The target was precorrin-2 dehydrogenase from Sphingomonadales, an enzyme of siroheme synthesis, and the sequence used may represent just one of its domains.

Target sequence: MNSLPLFFRIRDRKVVVLGEGEAAEAKRRLVIRAGGECVGEPEAHHAALGFVAMEDEKQAEAAAIRLRCKGLLVNVTDRPALCDFTVPSIVDRDPVLIAVGTGGASAGLAKVLRLRIERILPQRLGALARALGTARAAMKARWASPAQRRRVLDVALDAGGALDVLAEHDDDAVGRWLATDDAETASGTHRIDLRSHDPEDLTLRDARLLGSADVVAHDPQVPEAILVRARADAIRCGIGEEPDEGLVVVIHAAP

The starting binder, a 63-residue miniprotein: MSEDERYFLNIIRYMARQGYNEESIEDLAEALFESGGFTEEQQELFRKLAKDFFKRRNRRRKR

Modelled complex:
């Protein structure tokens, strides 16, 4: 991992932005969009982050030194060697954010990834996220176990689930999901009979169960290419050795 | 030590750690002073502190 990816919360905080022209204005718009206040250098002692967007190389270098010596982390436009942090390519479905960076390897790669991700994401993804946040108390009331709540939500958000993250949902979708008696299984033992050992031949249902399982019990012949589709923290064991807890998937090898 | 002295010494120490010498600090001085809004008194103080810093550093290295 080339850098530590973080979402820096700047709402109602001061951010230093130095420079003029479009490069500086682009940084000011970004800061304002994130709820921050753009300030000049006299207020640098109130800020943690600074943007330097100057064309003159000596002026930019000098500004970066002054800000760093006041304890700020600094971004200098078009000067990667002078930057403490970078601004990634952003997909914004407020409050959902997806940031794409390549460590400077390819801006074109980052751009294409962002555009492809934007195309598959629903416009109302932010509304779904807010509705889930609002429903937190109701979810705790319905499913007392945190592990059960996680599993039920994982099923709902996955491909073909009631709250599929790639589908469009109306404002009532979370409420309807919470009211249904036939919520998808959050525990129990489920059998998968493989048709082949090709992972691409898994049904959507079997792939969801495998991906959500706490325990994967399997025939010895089941290949790693299938088993890696389980969570990294899932317990793997032989058939008949499985613990009696959580979501258990039992995988029988193809004939 | 005044807040100006502390800040200016922070700048000088930082620049020395980054490989600047007294000459290269002077090459950047106009940018540091003019865009930083330093008064003539602050500029004089900075130059004095930088000169004193590199004099002490040079004596240590010759020993």
């Amino acid at each position: 991992m080339n850098s530590l990816p973080l979402f820096f919360r700047i709402r109602d905080r001061k951010v230093v932005v130095l420079g003029e022209g479009e490069a500086a204005e682009a940084k000011r718009r970004l800061v304002i969009r994130a709820g921050g206040e753009c300030v000049g250098e006299p207020e640098a002692h109130h800020a943690a982050l600074g943007f330097v967007a100057m064309e003159d190389e000596k002026q930019a270098e000098a500004a970066a030194i002054r800000l760093r010596c006041k304890g700020l982390l600094v971004n200098v436009t078009d000067r990667p060697a002078l930057c403490d942090f970078t601004v990634p390519s952003i997909v914004d479905r407020d409050p959902v954010l997806i940031a794409v960076g390549t460590g400077g390897a390819s801006a074109g790669l980052a751009k294409v990834l962002r555009l492809r991700i934007e195309r598959i994401l629903p416009q109302r993804l932010g509304a779904l996220a807010r509705a889930l946040g609002t429903a937190r108390a109701a979810m705790k009331a319905r499913w007392a176990s945190p592990a059960q709540r996680r599993r039920v939500l994982d099923v709902a958000l996955d491909a073909g689930g009631a709250l599929d993250v790639l589908a469009e949902h109306d404002d009532d979708a979370v409420g309807r999901w919470l009211a249904t008696d036939d919520a998808e299984t959050a525990s129990g033992t489920h059998r998968i009979d493989l048709r082949s050992h090709d992972p691409e031949d898994l049904t959507l249902r079997d792939a969801r169960l495998l991906g959500s399982a706490d325990v994967v019990a399997h025939d010895p012949q089941v290949p790693e290419a299938i088993l890696v589709r389980a969570r990294a923290d899932a317990i793997r064991c032989g058939i008949g050795e499985e613990p009696d807890e959580g979501l258990v998937v039992v995988i029988h090898a193809a004939p | 030590m005044s807040e100006d002295e502390r800040y200016f010494l922070n700048i000088i120490r930082y620049m020395a750690r980054q490989g600047y010498n007294e000459e290269s600090i002077e090459d950047l001085a106009e940018a540091l002073f003019e865009s930083g809004g330093f008064t003539e008194e602050q500029q004089e103080l900075f130059r004095k502190l930088a000169k004193d810093f590199f004099k002490r550093r040079n004596r240590r290295r010759k020993r």

The site was a helical stretch of the target from Lys58 to Lys70, with the loop residue Glu41 nearby. It mixed charged side chains with the less polar Ala62, Ile65 and Cys69, and the binder met it with its first two helices and neighboring loops. All structures and effects described here were computed, and none rests on a binding measurement. Each variant was compared with the template, meaning the best design up to that point.

## Variant 1: position 7

The swap Y7E was strongly disfavored by the calculation. In the binder's first helix, Tyr7 had hydrogen-bonded to the backbone of target Arg66 and rested against Cys69 and Lys70. With glutamate, no reliable binding arrangement emerged. A shorter, charged side chain probably could not replace the ring's broad surface or the reach of its hydroxyl.

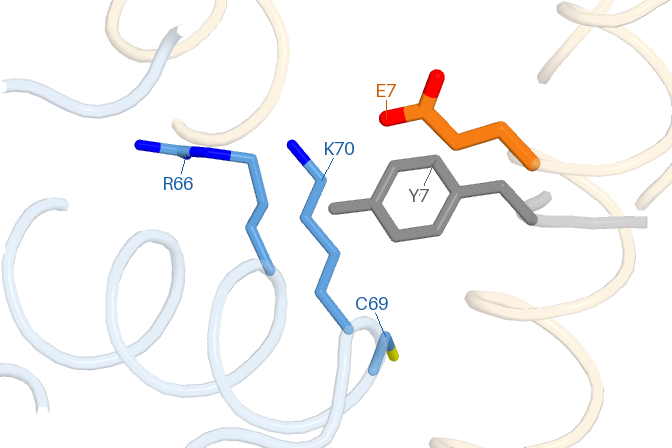
Y7E beside target Arg66, Cys69 and Lys70, with the old side chain gray, the new one orange and target residues blue. The close-ups each come from a single predicted structure, whose polar contacts are dashed; only those that persist from model to model count as bonds in the text.

## Variant 2: position 28

L28M was predicted to strengthen binding and entered the template. On the binder's second helix, methionine lay against the same target residues as leucine had: Lys58, Glu61 and Ala62. The backbone of binder Asp27 also gained a hydrogen bond to Lys58. The flexible, unbranched side chain may have let the helix settle more comfortably.

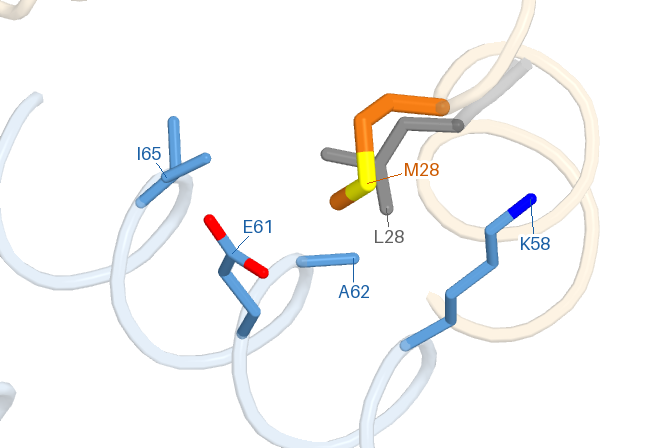
L28M with target Lys58, Glu61, Ala62 and Ile65.

## Variant 3: positions 20 and 34

For Y20R with E34Q, the predicted effect was negative. Binder Tyr20, in the loop between the first two helices, traded its hydrogen bond to target Glu61 for an arginine salt bridge. Binder Gln34 hydrogen-bonded to target Gln59, which glutamate had only grazed, but binder Ser35 lost its bond to Arg66. Exposed polar pairs compete with water, which may explain why the new ones did not compensate.

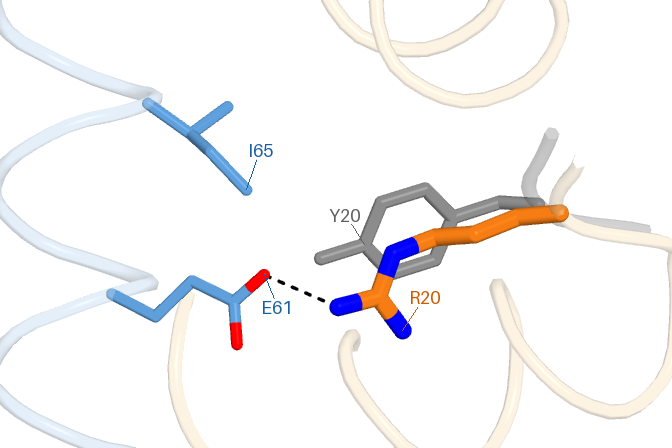
Y20R near target Glu61 and Ile65.

## Variant 4: positions 20 and 35

Together, Y20N and S35D were predicted to weaken binding sharply, and the binder could not be placed with confidence. Asparagine may have been too short to reach target Glu61 as Tyr20 had. Aspartate put a charge where binder Ser35, on the second helix, had hydrogen-bonded to target Gln59 and Arg66. Either swap could have been responsible.

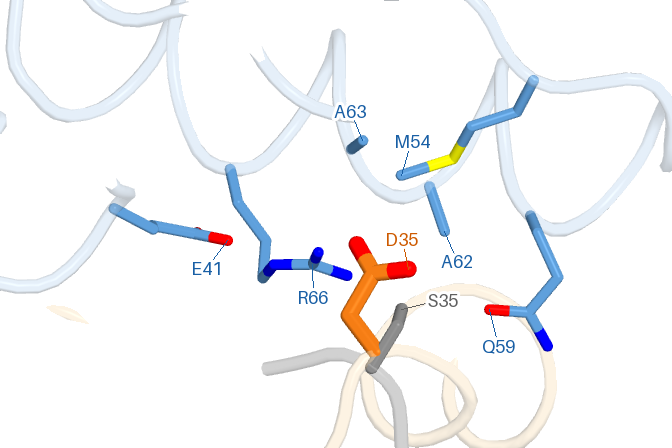
S35D laid onto the earlier design's pose, among target Glu41, Met54, Gln59, Ala62, Ala63 and Arg66.

## Variant 5: positions 10 and 32

The calculation heavily disfavored N10Y with L32Y, yielding no dependable complex. On the first helix, binder Asn10 had only brushed target Cys69. On the second, Leu32 had nestled against target Ala62 and Ile65, its backbone bonded to Arg66. A tyrosine could have crowded that spot, though its effect was not isolated.

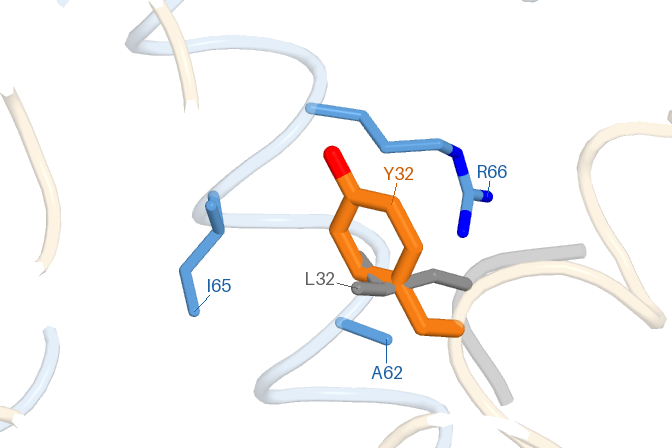
L32Y beside target Ala62, Ile65 and Arg66.

## Variant 6: positions 7 and 35

Y7E combined with S35F had a large negative predicted effect, again without a trustworthy pose. The swaps removed the binder's Tyr7 ring and the Ser35 hydroxyl that had bonded to target Gln59 and Arg66. Since Y7E alone had done comparable damage, this said little about phenylalanine at position 35.

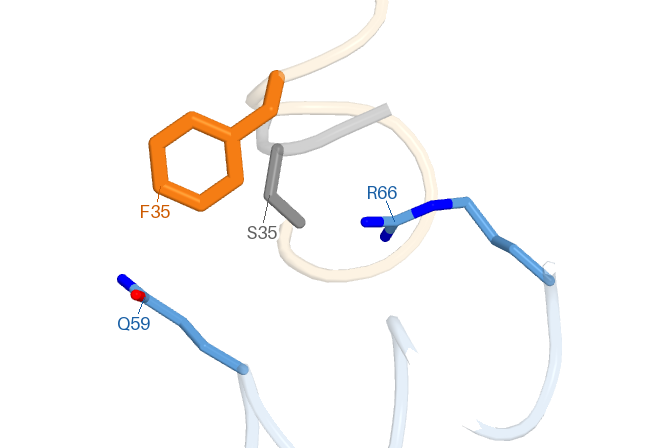
S35F near target Gln59 and Arg66.

## Variant 7: positions 10 and 27

N10R with D27E was favored by the calculation, and both swaps joined the template. Where asparagine had hardly reached, binder Arg10 lay against target Cys69 and hydrogen-bonded to its backbone. Glu27, on the binder's second helix, kept the backbone bond to target Lys58 that aspartate had made. The new contacts pointed to arginine's reach, although glutamate's greater helix propensity might also have helped.

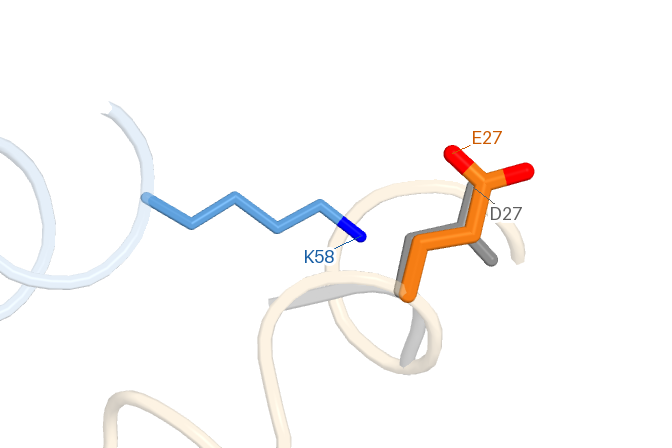
D27E beside target Lys58.

## Variant 8: positions 20 and 27

Binding was predicted to weaken with Y20K and E27Y. Binder Lys20 formed a salt bridge to target Glu61 in place of tyrosine's hydrogen bond. Binder Tyr27 kept the backbone bond to target Lys58 and also leaned against that residue, but gave up a complementary charge. As in variant 3, a design with a salt bridge at position 20 fell short, though the second swap clouded the cause.

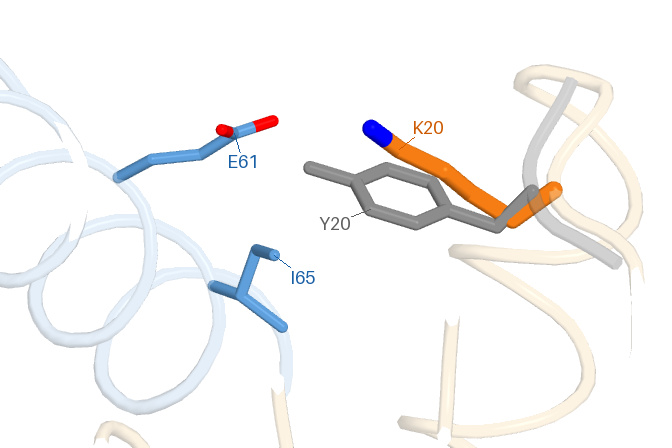
Y20K near target Glu61 and Ile65.

## Variant 9: positions 20 and 32

The predicted effect of Y20G with L32I was strongly negative. Glycine left the binder's loop without its bond to target Glu61. Binder Ile32 kept leucine's contact with target Ala62 and added packing and a backbone bond to Arg66, yet binder Ala31 and Ser35 both let go of Gln59. Losing the tyrosine and loosening the loop was a plausible cause, but not a separable one.

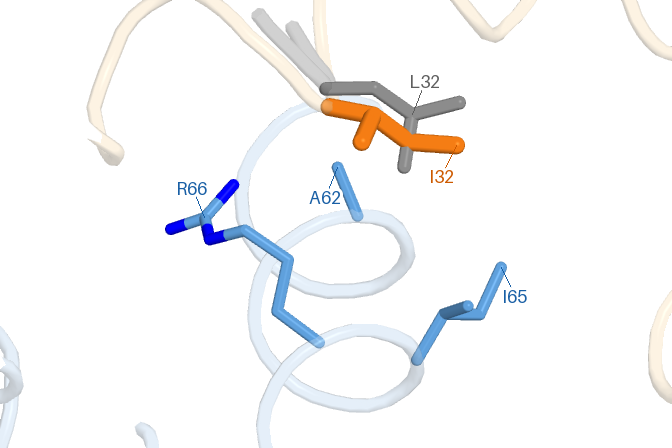
L32I with target Ala62, Ile65 and Arg66.

## Variant 10: positions 7 and 15

Y7R with M15E was predicted to weaken binding greatly, and no convincing placement was found. Both swaps put charges on the binder's first helix, where Tyr7 had covered target Cys69 and Lys70, and Met15 had touched Ile65. Arginine might have been repelled by the nearby basic residues, while glutamate was a poor chemical match for isoleucine.

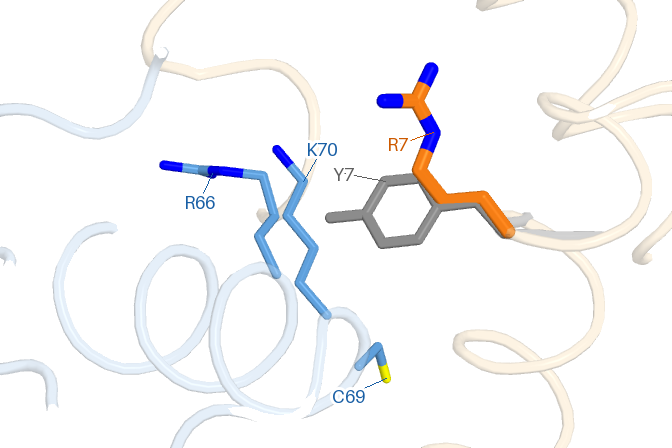
Y7R laid onto the earlier design's pose, beside target Arg66, Cys69 and Lys70.

## Variant 11: positions 7 and 20

The pair Y7F and Y20V was strongly disfavored by the calculation, leaving the binder's position uncertain. Phenylalanine retained a ring but lacked the hydroxyl that had bonded to the backbone of target Arg66, and valine could not hydrogen-bond to Glu61. With both tyrosines changed, the value of either hydroxyl remained unresolved.

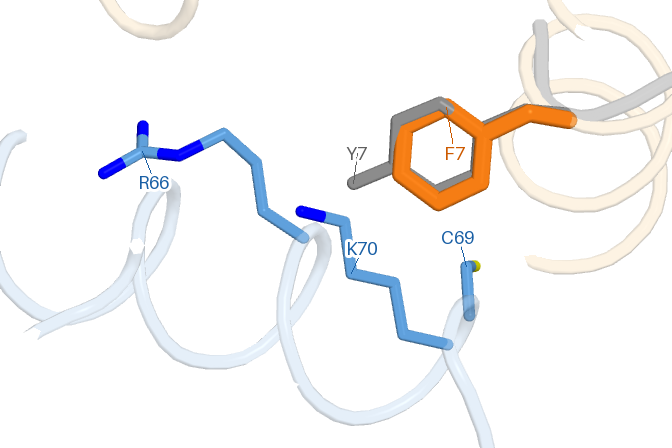
Y7F laid onto the earlier design's pose, near target Arg66, Cys69 and Lys70.

## Variant 12: positions 10 and 31

R10Y with A31T produced a large negative predicted effect. Binder Tyr10 still touched target Cys69 but lacked arginine's bond to its backbone. On the second helix, Thr31 added target Ala62 to alanine's contacts with Lys58 and Gln59, but lost the backbone bond to Arg66. Binder Glu27 and Ser35 also lost their bonds to Lys58 and Gln59, respectively, suggesting that the branched threonine had nudged the helix.

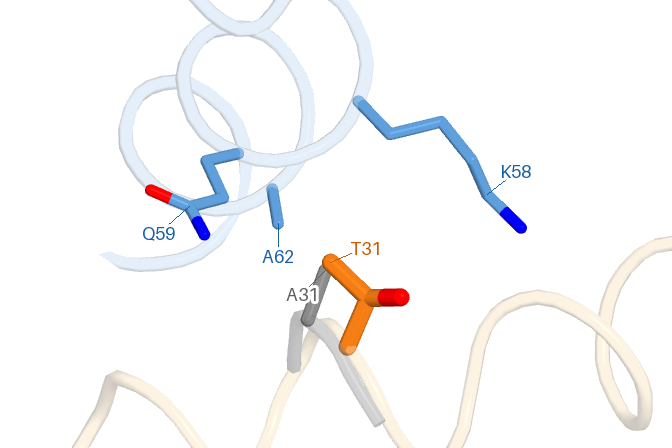
A31T against target Lys58, Gln59 and Ala62.

## Variant 13: positions 15 and 36

The swaps M15V and G36A were predicted to weaken binding substantially. Binder Val15 still met target Ile65, and Ala36, on the second helix, pressed against Arg66, which glycine had scarcely touched. Meanwhile, binder Glu27 and Met28 lost their hold on Lys58, and Ala31 lost its backbone bond to Arg66. Either the added methyl or the shorter, branched valine may have shifted the fit.

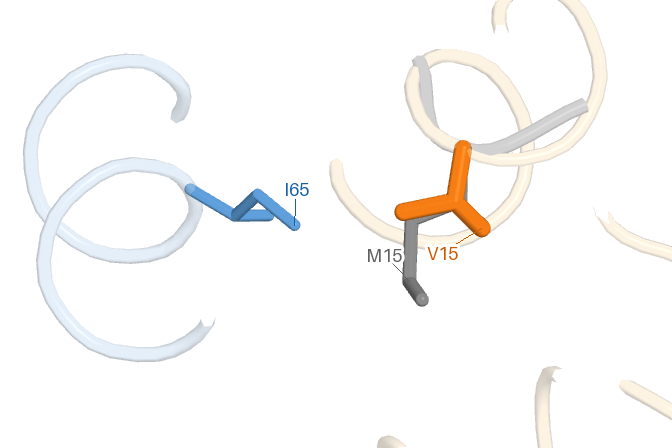
M15V beside target Ile65.

## Variant 14: position 10

On its own, R10G was disfavored by the calculation. Glycine only skimmed target Cys69, losing the packing and hydrogen bond that binder Arg10 had supplied. This supported a role for arginine in variant 7, although glycine may also have destabilized the helix.

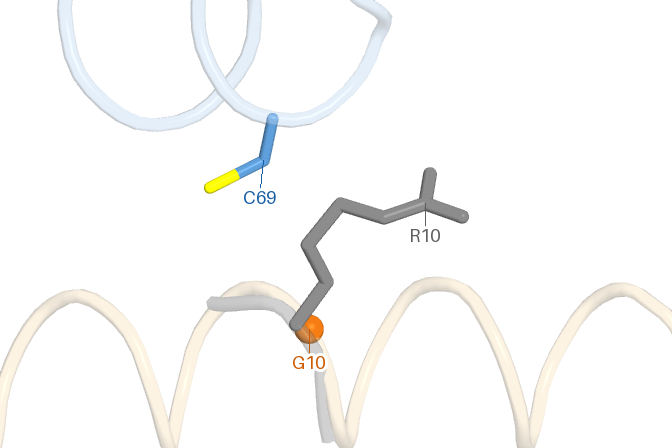
R10G near target Cys69.

## Variant 15: position 62

K62R left predicted binding essentially unchanged and was not kept. This position lay in the binder's third helix, where neither lysine nor arginine made lasting contact with the target, so little effect was to be expected.

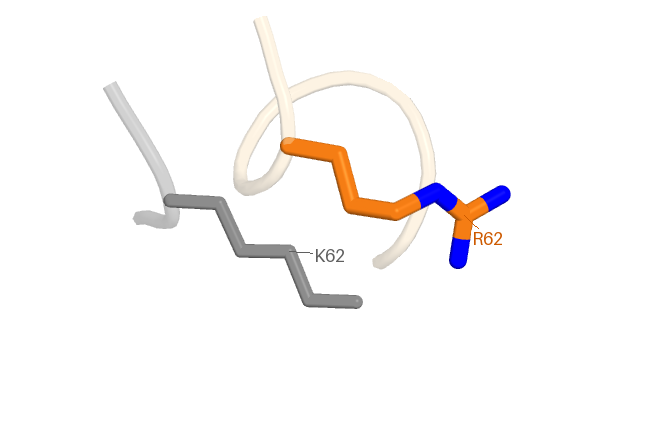
K62R, with no target residue close enough to be drawn.

## Variant 16: positions 35 and 38

For S35G with F38W, the predicted effect was positive, and both swaps were carried into the template. Binder Gly35 gave up serine's hydrogen bonds to target Gln59 and Arg66 but bonded to Arg66 through its backbone. In the following loop, Trp38 lay against Arg66 as phenylalanine had. The larger ring may have offered arginine a better stacking surface, and glycine may have made room, but their contributions could not be separated.

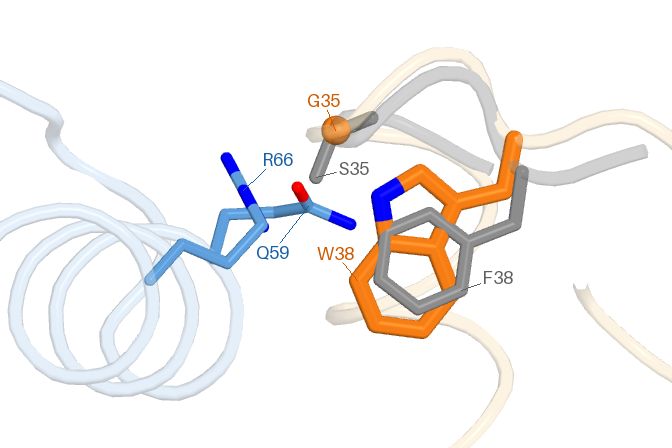
S35G and F38W with target Gln59 and Arg66.

## Variant 17: positions 15 and 32

M15L with L32I made no appreciable difference to predicted binding, so the template stayed. Binder Leu15 drew back from target Ile65, while Ile32 added packing against Arg66. Elsewhere in the binder, Met28 reached Ile65 and Glu27 leaned on Lys58, but Tyr20, Glu27 and Ala31 lost their hydrogen bonds. Gains and losses may have balanced. Isoleucine's tolerance here cast more suspicion on Y20G in variant 9, although the templates differed.

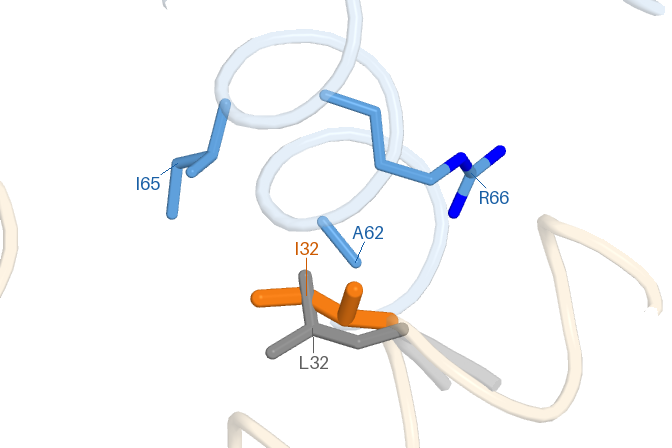
L32I alongside target Ala62, Ile65 and Arg66.

## Variant 18: position 7

Tried on the updated template, Y7E was predicted to weaken binding severely. Binder Glu7 formed a salt bridge with target Lys70, but tyrosine's bond to the Arg66 backbone vanished, as did its packing on Arg66, Cys69 and Lys70. Binder Trp38 also lost contact with Arg66. A charge pair apparently could not replace the ring and its hydroxyl.

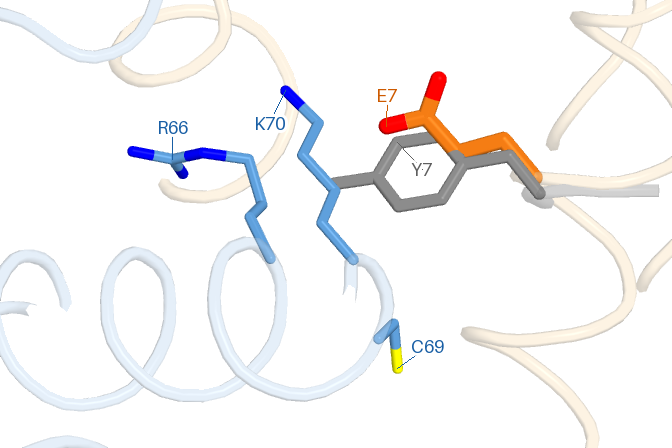
Y7E with target Arg66, Cys69 and Lys70.

## The final design

The best design was variant 16, carrying N10R, D27E, L28M, S35G and F38W. It was strongly favored over the start, and its interface was predicted with confidence.

Final sequence: MSEDERYFLRIIRYMARQGYNEESIEEMAEALFEGGGWTEEQQELFRKLAKDFFKRRNRRRKR

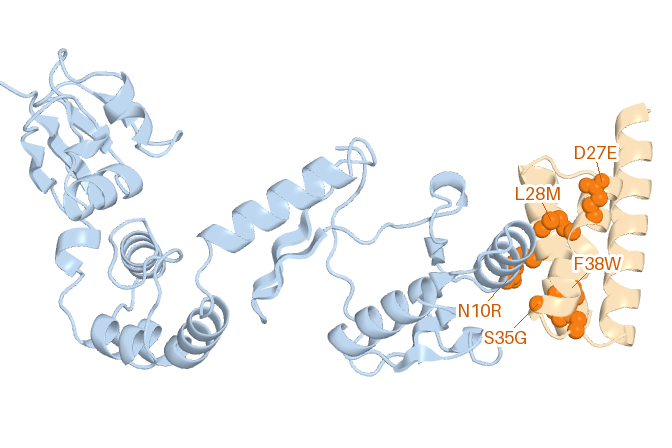
The whole final complex, with the target pale blue, the binder pale orange and side chains that differ from the start as orange spheres.

## What the target wanted

Along the binder's first helix, the predictions favored tyrosine at position 7, bonding to the target's Arg66 backbone, and arginine at 10, reaching that of Cys69. Binder Ile11, Tyr14 and Met15 covered target Ile65, with Tyr14 also bonding to Arg68, although positions 11 and 14 were never varied. Tyrosine was preferred at 20, facing target Glu61, but every replacement there came with another swap.

On the second helix, the predictions favored methionine at 28 and an aliphatic residue at 32, both over target Ala62, with Glu27 beside Lys58. Small residues at 31, 35 and 36 and tryptophan at 38 suited the surroundings of Arg66, on evidence from paired swaps.

The clearest thing to avoid was glutamate at position 7, followed by glycine at 10. More tentatively, the predictions argued against charge or valine at 15, replacing Tyr20, and added bulk at 31, 32 or 36. Overall, they favored close packing and backbone hydrogen bonds over new salt bridges.